User: The target here is an ArnR1-like winged helix-turn-helix domain from Sulfolobaceae, and the binder is a nanobody of 126 residues. These are the two starting sequences, each numbered straight along the chain as shown.
Target: MLSELKEKILSIINSYNRPVLFKDIKDQLNISTDALKRELNDLIKEGLIKKEKGRYALTEAGKKSLQR
Starting nanobody, the first parent sequence: QVQLQESGGGLVAAGGSLRLSCAASGNTSSIAIYGWYRQAPGKERELVASIFGNGLTNYADSVKGRFTISRDNAKNTVYLAMASLKPEDTAVYYCAALVPLPPDDDDEYKGAKIYWGQGTQVTVSS

Folding the sequences together gives this model.
């Protein structure tokens, strides 16, 4: 079960349908830089997003987690 | 190109309600995220609410439980229902649409363009 904040992060990335910058996510949330960094690190550890060339994208697991 | 037209602003007494509308036109299928922002005199523009591609929403803490963002995809219209209004909600409210830019020759993400409406004034009297 994803937290509300993690679900919002995945939904934002999914809306762009391509790899996005940290700023692209942060600008759509009212949270601190440190809070977003922690959530993104958790999502990477959980295998729901990946970071490549300074950009974040959903993994296949991440995409499936939004399909209920 | 995307054009946004806000309506529904005005003067309302504290505790009252108001509903803003934002009609989108042009290349609306390219819009990834809709948002409502506001700017009070002497302050920076701040995010009030967003609605994402899958319908999930986000709200500023100051408006949670009082404001509701929604959209009607058939009409390409986004709404902001505002209830329990306070004088602190007085601001110009802007509709925004985020459109991802096409990747360049290296398939590299180049960001998004934000299209803004003209703004609509909301004034909450005490």
């Amino acid at each position: 079960m994803l937290s509300e904040l993690k679900e919002k992060i995945l939904s934002i990335i999914n809306s762009y349908n391509r790899p996005v910058l940290f700023k692209d996510i942060k600008d759509q949330l009212n949270i601190s830089t440190d809070a977003l960094k922690r959530e993104l690190n958790d999502l990477i550890k959980e295998g729901l997003i990946k970071k490549e060339k300074g950009r974040y994208a959903l993994t296949e697991a991440g995409k499936k987690s939004l399909q209920r | 190109q995307v054009q946004l037209q806000e309506s529904g602003g005005g003067l309302v007494a504290a505790g009252g309600s108001l509903r803003l509308s934002c009609a989108a036109s042009g290349n609306t299928s390219s819009i990834a995220i809709y948002g409502w922002y506001r700017q009070a005199p002497g302050k920076e523009r701040e995010l009030v609410a967003s609605i994402f591609g899958n319908g999930l929403t986000n709200y500023a803490d100051s408006v949670k439980g009082r404001f509701t963002i929604s959209r009607d995809n058939a009409k390409n219209t986004v709404y902001l229902a505002m209830a329990s209004l306070k004088p602190e909600d007085t601001a110009v409210y802007y509709c925004a649409a985020l459109v991802p830019l096409p990747p360049d020759d290296d398939d590299e993400y180049k960001g998004a363009k934000i299209y803004w409406g003209q703004g609509t004034q909301v004034t909450v009297s005490s």
Where on the target does the nanobody sit?

Reply: Mostly on helices. The target's E7, K8, S11, I12, S15 and Y16 line one stretch of the site, K23, D24, D27 and Q28 another, and L66 lies nearby. The loop residues R18, L21, L29 and N30 and the strand residue R55 complete it. So the surface mixes greasy patches, small polar groups and charges of both signs. Nothing here has been measured in a lab: the structures are modelled, and each effect is called from how a structure prediction model scores the interface.

User: Start with trial 1, N54→R. In the parent sequence, the binder's N54, in CDR2, hydrogen-bonds to the target's S11. Does the N54→R variant still hold onto the target as well as before?

Reply: No, it is predicted to hold on less well, so N54 stays. The model doesn't place R54 confidently, so no new contact can be named. A likely reason is that the long, charged arginine doesn't replace asparagine's modest polar contact with S11.

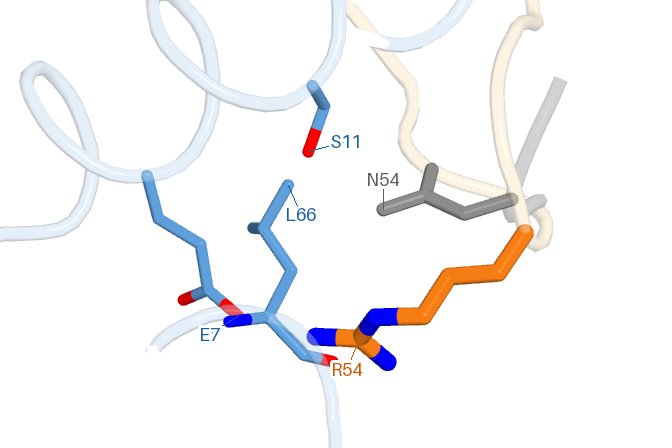
Close-up of N54→R laid onto the earlier design's pose, with the old side chain gray, the new one orange and the target's E7, S11 and L66 blue. Each close-up shows one of several predicted models, with close polar atoms joined by dashes; some don't hold up in repeat predictions, and the text doesn't count them.

User: Trial 2 puts a small residue at the same place: N54→A, again replacing the side chain that hydrogen-bonds to the target's S11. Give a verdict on N54→A: tighter, looser, or same binding?

Reply: Looser, by prediction, and the parent sequence is unchanged. A54 isn't confidently placed either. Alanine's side chain cannot hydrogen-bond, so the contact with S11 is probably missed.

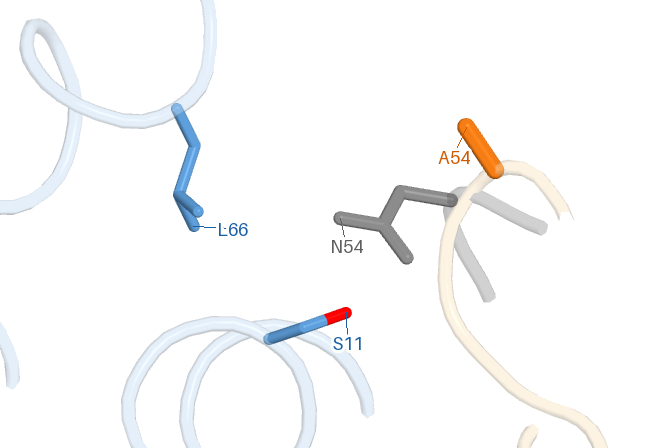
Close-up of N54→A, with the target's S11 and L66.

User: Trial 3 makes two substitutions at once, Y59→W in CDR2 and P102→T in CDR3. Y59 only grazes the target's N30, and P102 only grazes R18. Does the pair make this nanobody a weaker binder of the target?

Reply: Yes, weaker, according to the model, and neither substitution is kept. Both new residues are placed without confidence. The old contacts were so slight that they don't explain the loss, and the pair alone can't show which change matters.

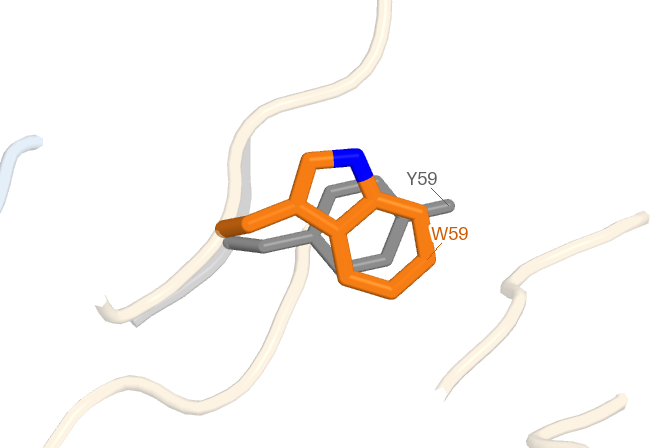
Close-up of the Y59→W position, where no target residue is close enough to be drawn.

User: Trial 4 is A32→T in CDR1. A32 is a small side chain resting against the target's S15. Tell me whether A32→T affects how the nanobody binds the target.

Reply: It seems to: predicted binding weakens by a large margin, so A32 remains. T32 has no reliable position in the model. Threonine is bulkier and more polar than alanine, which may be too much for a spot where a small nonpolar side chain sits close to the target.

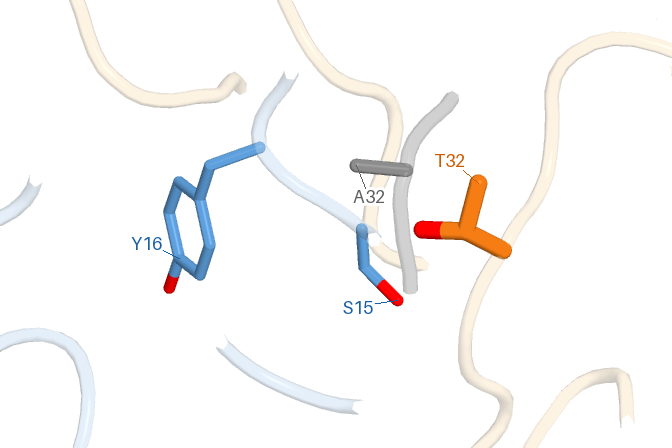
Close-up of A32→T, with the target's S15 and Y16.

User: Trial 5 takes Y59→W by itself, with P102 left alone. Y59 makes only that faint contact with the target's N30. I'm worried Y59→W might wreck binding. Should I be?

Reply: Yes, binding is predicted to worsen, and Y59 stays. So the tryptophan is enough to cause a loss without P102→T, whose own effect remains unknown. W59 is again poorly placed, and the contacts offer no clear reason.

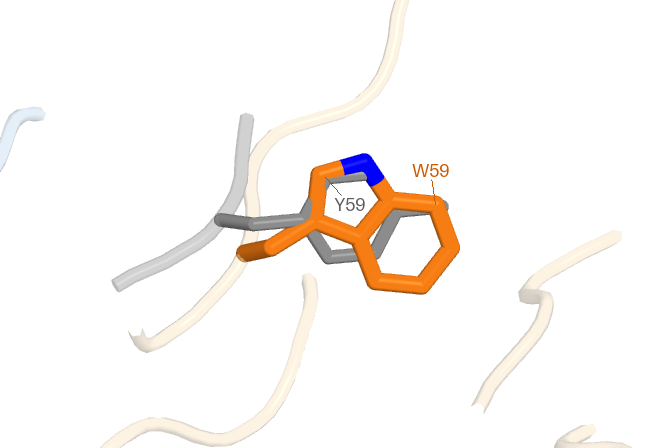
Close-up of Y59→W alone, where no target residue is close enough to be drawn.

User: Trial 6 moves to CDR3 with P100→K. P100 packs against the target's Y16 and R18. With P100→K, is binding to the target tightened or loosened?

Reply: Loosened, by the look of the prediction, so P100 stays. The nanobody also settles in a different pose. There K100 hydrogen-bonds to the backbone of the target's D27 and lies against Q28, L29 and N30. Those contacts don't make up for the change, perhaps because a long charged chain can't stand in for proline's compact nonpolar surface.

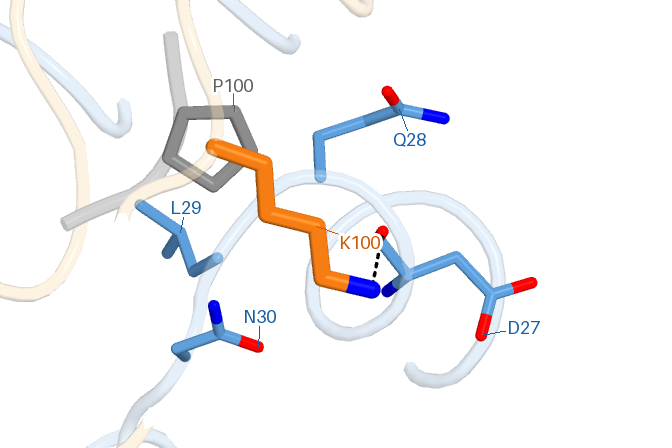
Close-up of P100→K, with the old binder laid onto the new pose and the target's D27, Q28, L29 and N30.

User: Trial 7 pairs S50→A in CDR2 with P100→F in CDR3. S50 hydrogen-bonds to the target's Q28, and P100 packs on Y16 and R18. Does the S50→A, P100→F variant still hold onto the target as well as before?

Reply: No, it is expected to hold on much less well, and both old residues stay. Neither new side chain is confidently placed. Alanine can't keep the side-chain hydrogen bond to Q28, and phenylalanine is bulkier than proline; either could contribute, but the pair doesn't separate them.

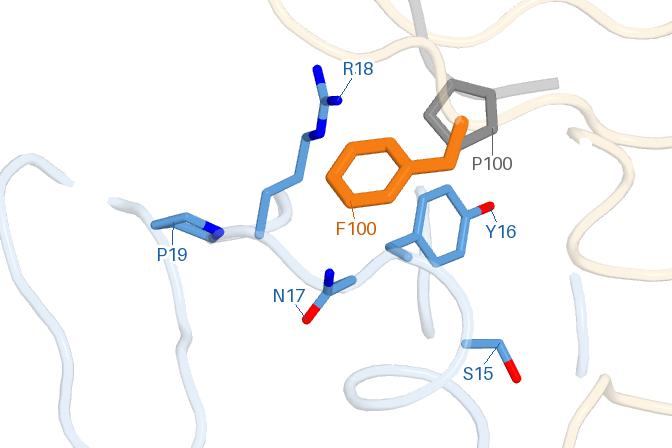
Close-up of P100→F laid onto the earlier design's pose, with the target's S15, Y16, N17, R18 and P19.

User: Trial 8 combines N54→V in CDR2 with L101→W in CDR3. N54 has its hydrogen bond to the target's S11, while L101 hydrogen-bonds to R18 through its own backbone. Give a verdict on N54→V with L101→W: tighter, looser, or same binding?

Reply: Much looser, the model predicts, so both are dropped. Neither new residue has a dependable pose. Valine, like alanine, has no side-chain group to hydrogen-bond with S11, which may be part of the cost, but the tryptophan's share can't be told apart.

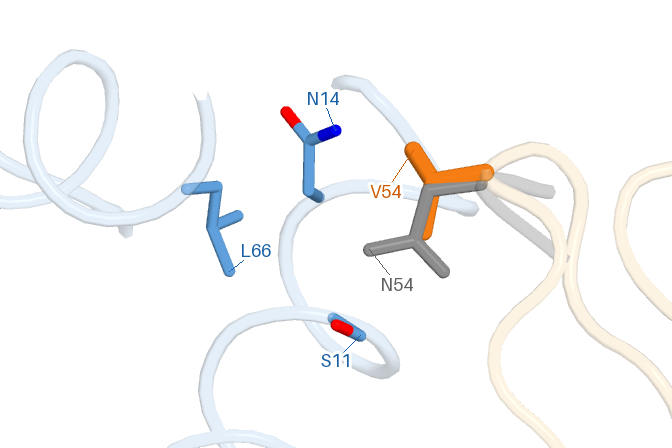
Close-up of N54→V, with the target's S11, N14 and L66.

User: Trial 9 changes two CDR3 residues, L98→V and D106→E. L98 lightly touches the target's Y16 and Q28, and D106 has no steady contact with the target. Does the pair make this nanobody a weaker binder of the target?

Reply: No, a stronger one, by prediction. Both substitutions are carried forward, so the parent sequence now has V98 and E106. V98 packs on Y16, and the binder's L47 gains packing on L29, while E106 still lacks a steady contact. The smaller nonpolar valine may simply fit better against Y16, though the two changes were never tried apart.

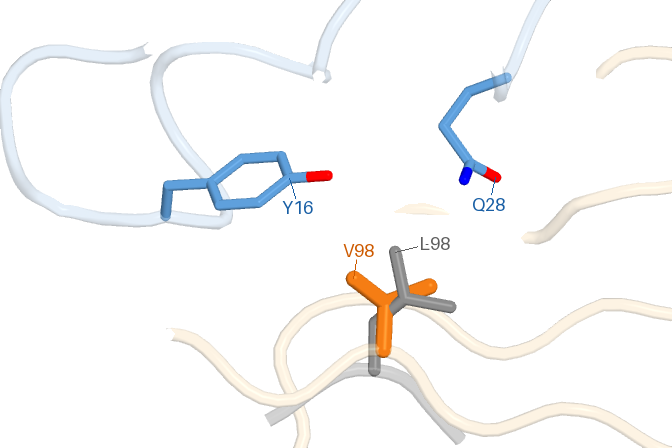
Close-up of L98→V, with the target's Y16 and Q28.

User: Trial 10 is N58→S in CDR2. In the new parent sequence, N58 hydrogen-bonds to the target's K8 and N30 and to the backbone of Q28, and packs on K8 and L29. Tell me whether N58→S affects how the nanobody binds the target.

Reply: It doesn't appear to; predicted binding is about the same, and the parent sequence keeps N58. S58 retains only the hydrogen bond and packing with K8, and L47 loses L29. The binder's Y109 gains packing on D24 and a backbone hydrogen bond to R55, which may offset some of that.

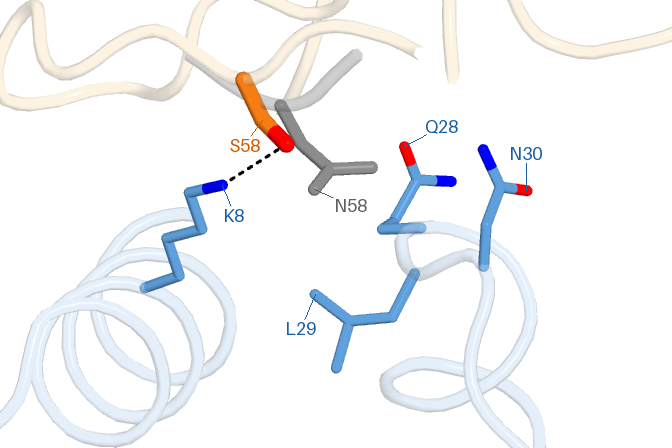
Close-up of N58→S, with the target's K8, Q28, L29 and N30.

User: Trial 11 is Y109→G in CDR3. Y109 packed on several target residues in the starting design, but has no steady contact in the current parent sequence. I'm worried Y109→G might wreck binding. Should I be?

Reply: No, it is predicted to enhance it, and G109 joins the parent sequence. G109 itself only skims the target's L21 and K23. Around it, E106 forms a salt bridge with R18, K110 packs on K23, and G111 makes a backbone hydrogen bond to D24. Some packing goes: I33 and V98 on Y16, and L47 on L29. Perhaps removing the bulky side chain lets the loop resettle.

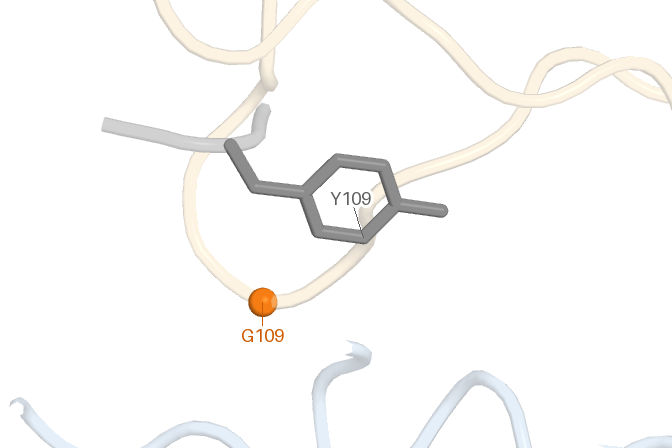
Close-up of Y109→G, with the old binder laid onto the new pose and no target residue close enough to be drawn.

User: Trial 12 returns to CDR3 position 100 with P100→E. P100 now packs on the target's Y16. With P100→E, is binding to the target tightened or loosened?

Reply: Loosened, as modelled, so P100 stays. That comes despite new contacts: E100 forms a salt bridge with R18, hydrogen-bonds to the backbone of N17, and packs on Y16, N17 and R18. However, E106 loses its salt bridges with R18 and R55, and K110 leaves K23. The new charge pairing may just displace an existing one.

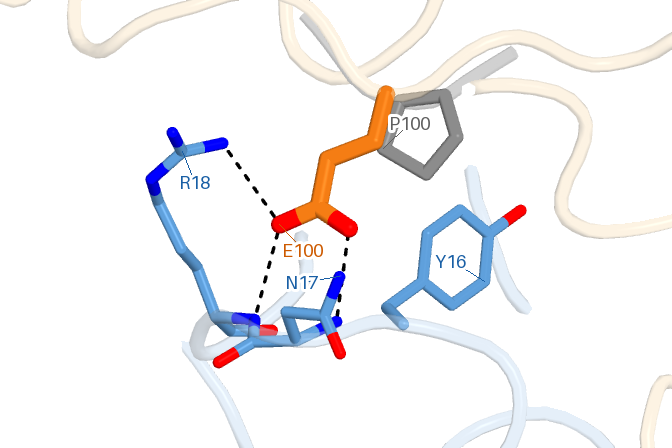
Close-up of P100→E, with the target's Y16, N17 and R18.

User: Trial 13 is A112→R, also in CDR3. A112 packs on the target's Y16. Does the A112→R variant still hold onto the target as well as before?

Reply: No, it is predicted to hold on less well, and A112 stays. R112 still packs on Y16 and forms salt bridges with D24 and D27, but it also brings positive charge close to K23. Meanwhile E106 loses R18, K110 loses K23, and G111 loses its hydrogen bond to D24. That repulsion and those losses may outweigh the new bridges.

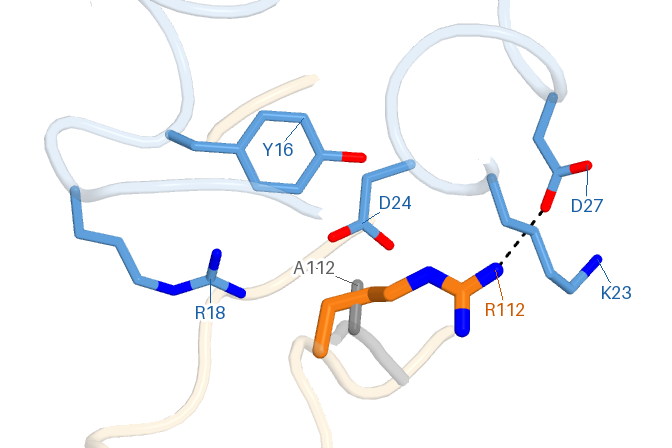
Close-up of A112→R, with the target's Y16, R18, K23, D24 and D27.

User: Trial 14 is F52→P in CDR2. F52 packs on the target's K8, S11 and I12. Give a verdict on F52→P: tighter, looser, or same binding?

Reply: Far looser, by prediction, so F52 stays. P52 packs only on S15. A32 loses its packing on S15, S50 its hydrogen bond to Q28, and G53 its backbone hydrogen bond to S15. Y37 gains hydrogen bonds to Q28 and the backbone of D27, and I33 packs on Y16, without making up the difference. Proline probably offers too little nonpolar surface to replace the large aromatic ring.

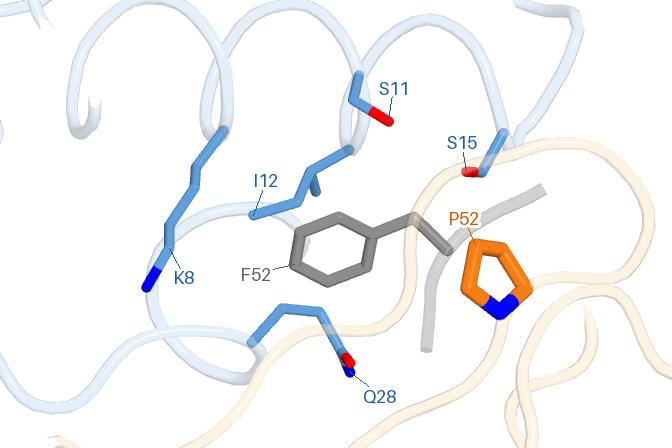
Close-up of F52→P, with the target's K8, S11, I12, S15 and Q28.

User: Trial 15 joins N58→L in CDR2 with E106→Q in CDR3. N58 hydrogen-bonds to the target's K8, N30 and the backbone of Q28, and packs on K8. E106 has salt bridges with R18 and R55. Does the pair make this nanobody a weaker binder of the target?

Reply: Yes, much weaker, the model suggests, and neither is kept. Both new residues lack a confident position. Leucine can't make side-chain hydrogen bonds, and uncharged glutamine can't form salt bridges, so either loss could matter; the trial doesn't divide the blame.

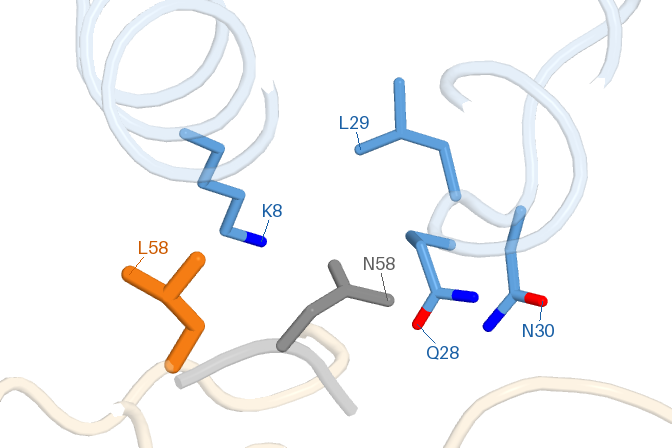
Close-up of N58→L, with the target's K8, Q28, L29 and N30.

User: Trial 16 is L101→D in CDR3. L101 makes a backbone hydrogen bond to the target's R18, and its side chain has no listed contact. Tell me whether L101→D affects how the nanobody binds the target.

Reply: It seems to: predicted binding improves, and D101 enters the parent sequence. D101 keeps the backbone hydrogen bond and adds salt bridges with R18 and R55. A32 and I33 also pack on Y16, and Y37 hydrogen-bonds to the backbone of D27. In exchange, E106 loses R55, K110 loses K23, and G111 loses a backbone hydrogen bond to R18. The likely gain is a negative charge set between two positive ones.

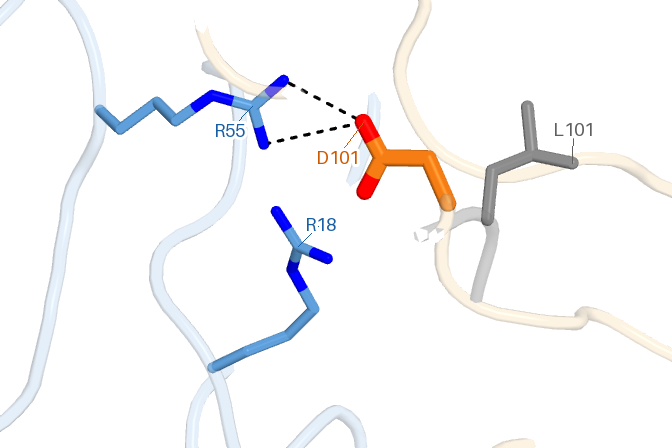
Close-up of L101→D, with the target's R18 and R55.

User: Which design ends up best overall?

Reply: The one carrying L98→V, D106→E, Y109→G and L101→D, predicted to be far better than the start. Whether it really binds is unknown.
Final nanobody: QVQLQESGGGLVAAGGSLRLSCAASGNTSSIAIYGWYRQAPGKERELVASIFGNGLTNYADSVKGRFTISRDNAKNTVYLAMASLKPEDTAVYYCAAVVPDPPDDEDEGKGAKIYWGQGTQVTVSS

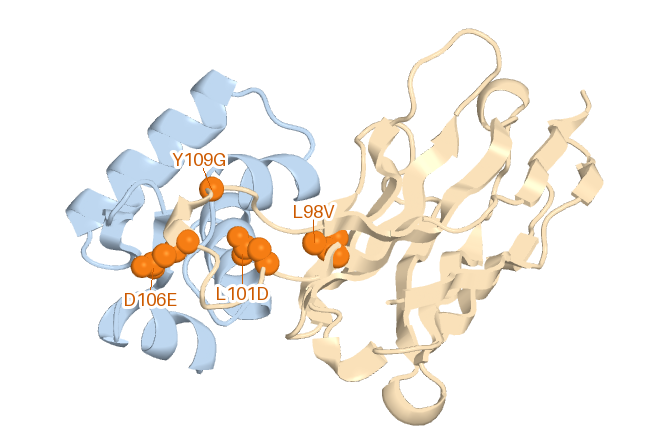
The whole final complex, with the target pale blue, the binder pale orange, and the side chains that differ from the start shown as orange spheres.

User: So what does this target want from a binder?

Reply: The predictions favor a large aromatic at position 52, over the target's K8, S11 and I12, and a small nonpolar residue at 32, beside S15 and Y16. Position 54 favors asparagine, which hydrogen-bonds to S11: arginine and alanine both scored worse, as did valine in a pair. Position 58 tolerates serine, but leucine there came with a large loss, shared with E106→Q. S50's hydrogen bond to Q28 looks worth keeping, though it was only tested alongside another change.

In CDR3, the predictions favor an acid at 101, facing R18 and R55, and glycine at 109. Proline suits 100 better than lysine or glutamate, and probably better than phenylalanine, which was tried only in a pair. Valine at 98 and glutamate at 106 arrived together, so their credit stays shared. What to avoid is tryptophan at 59, arginine at 112 near K23, and the assumption that any new salt bridge helps: at 100 and 112, new ones came with the loss of others and a worse prediction.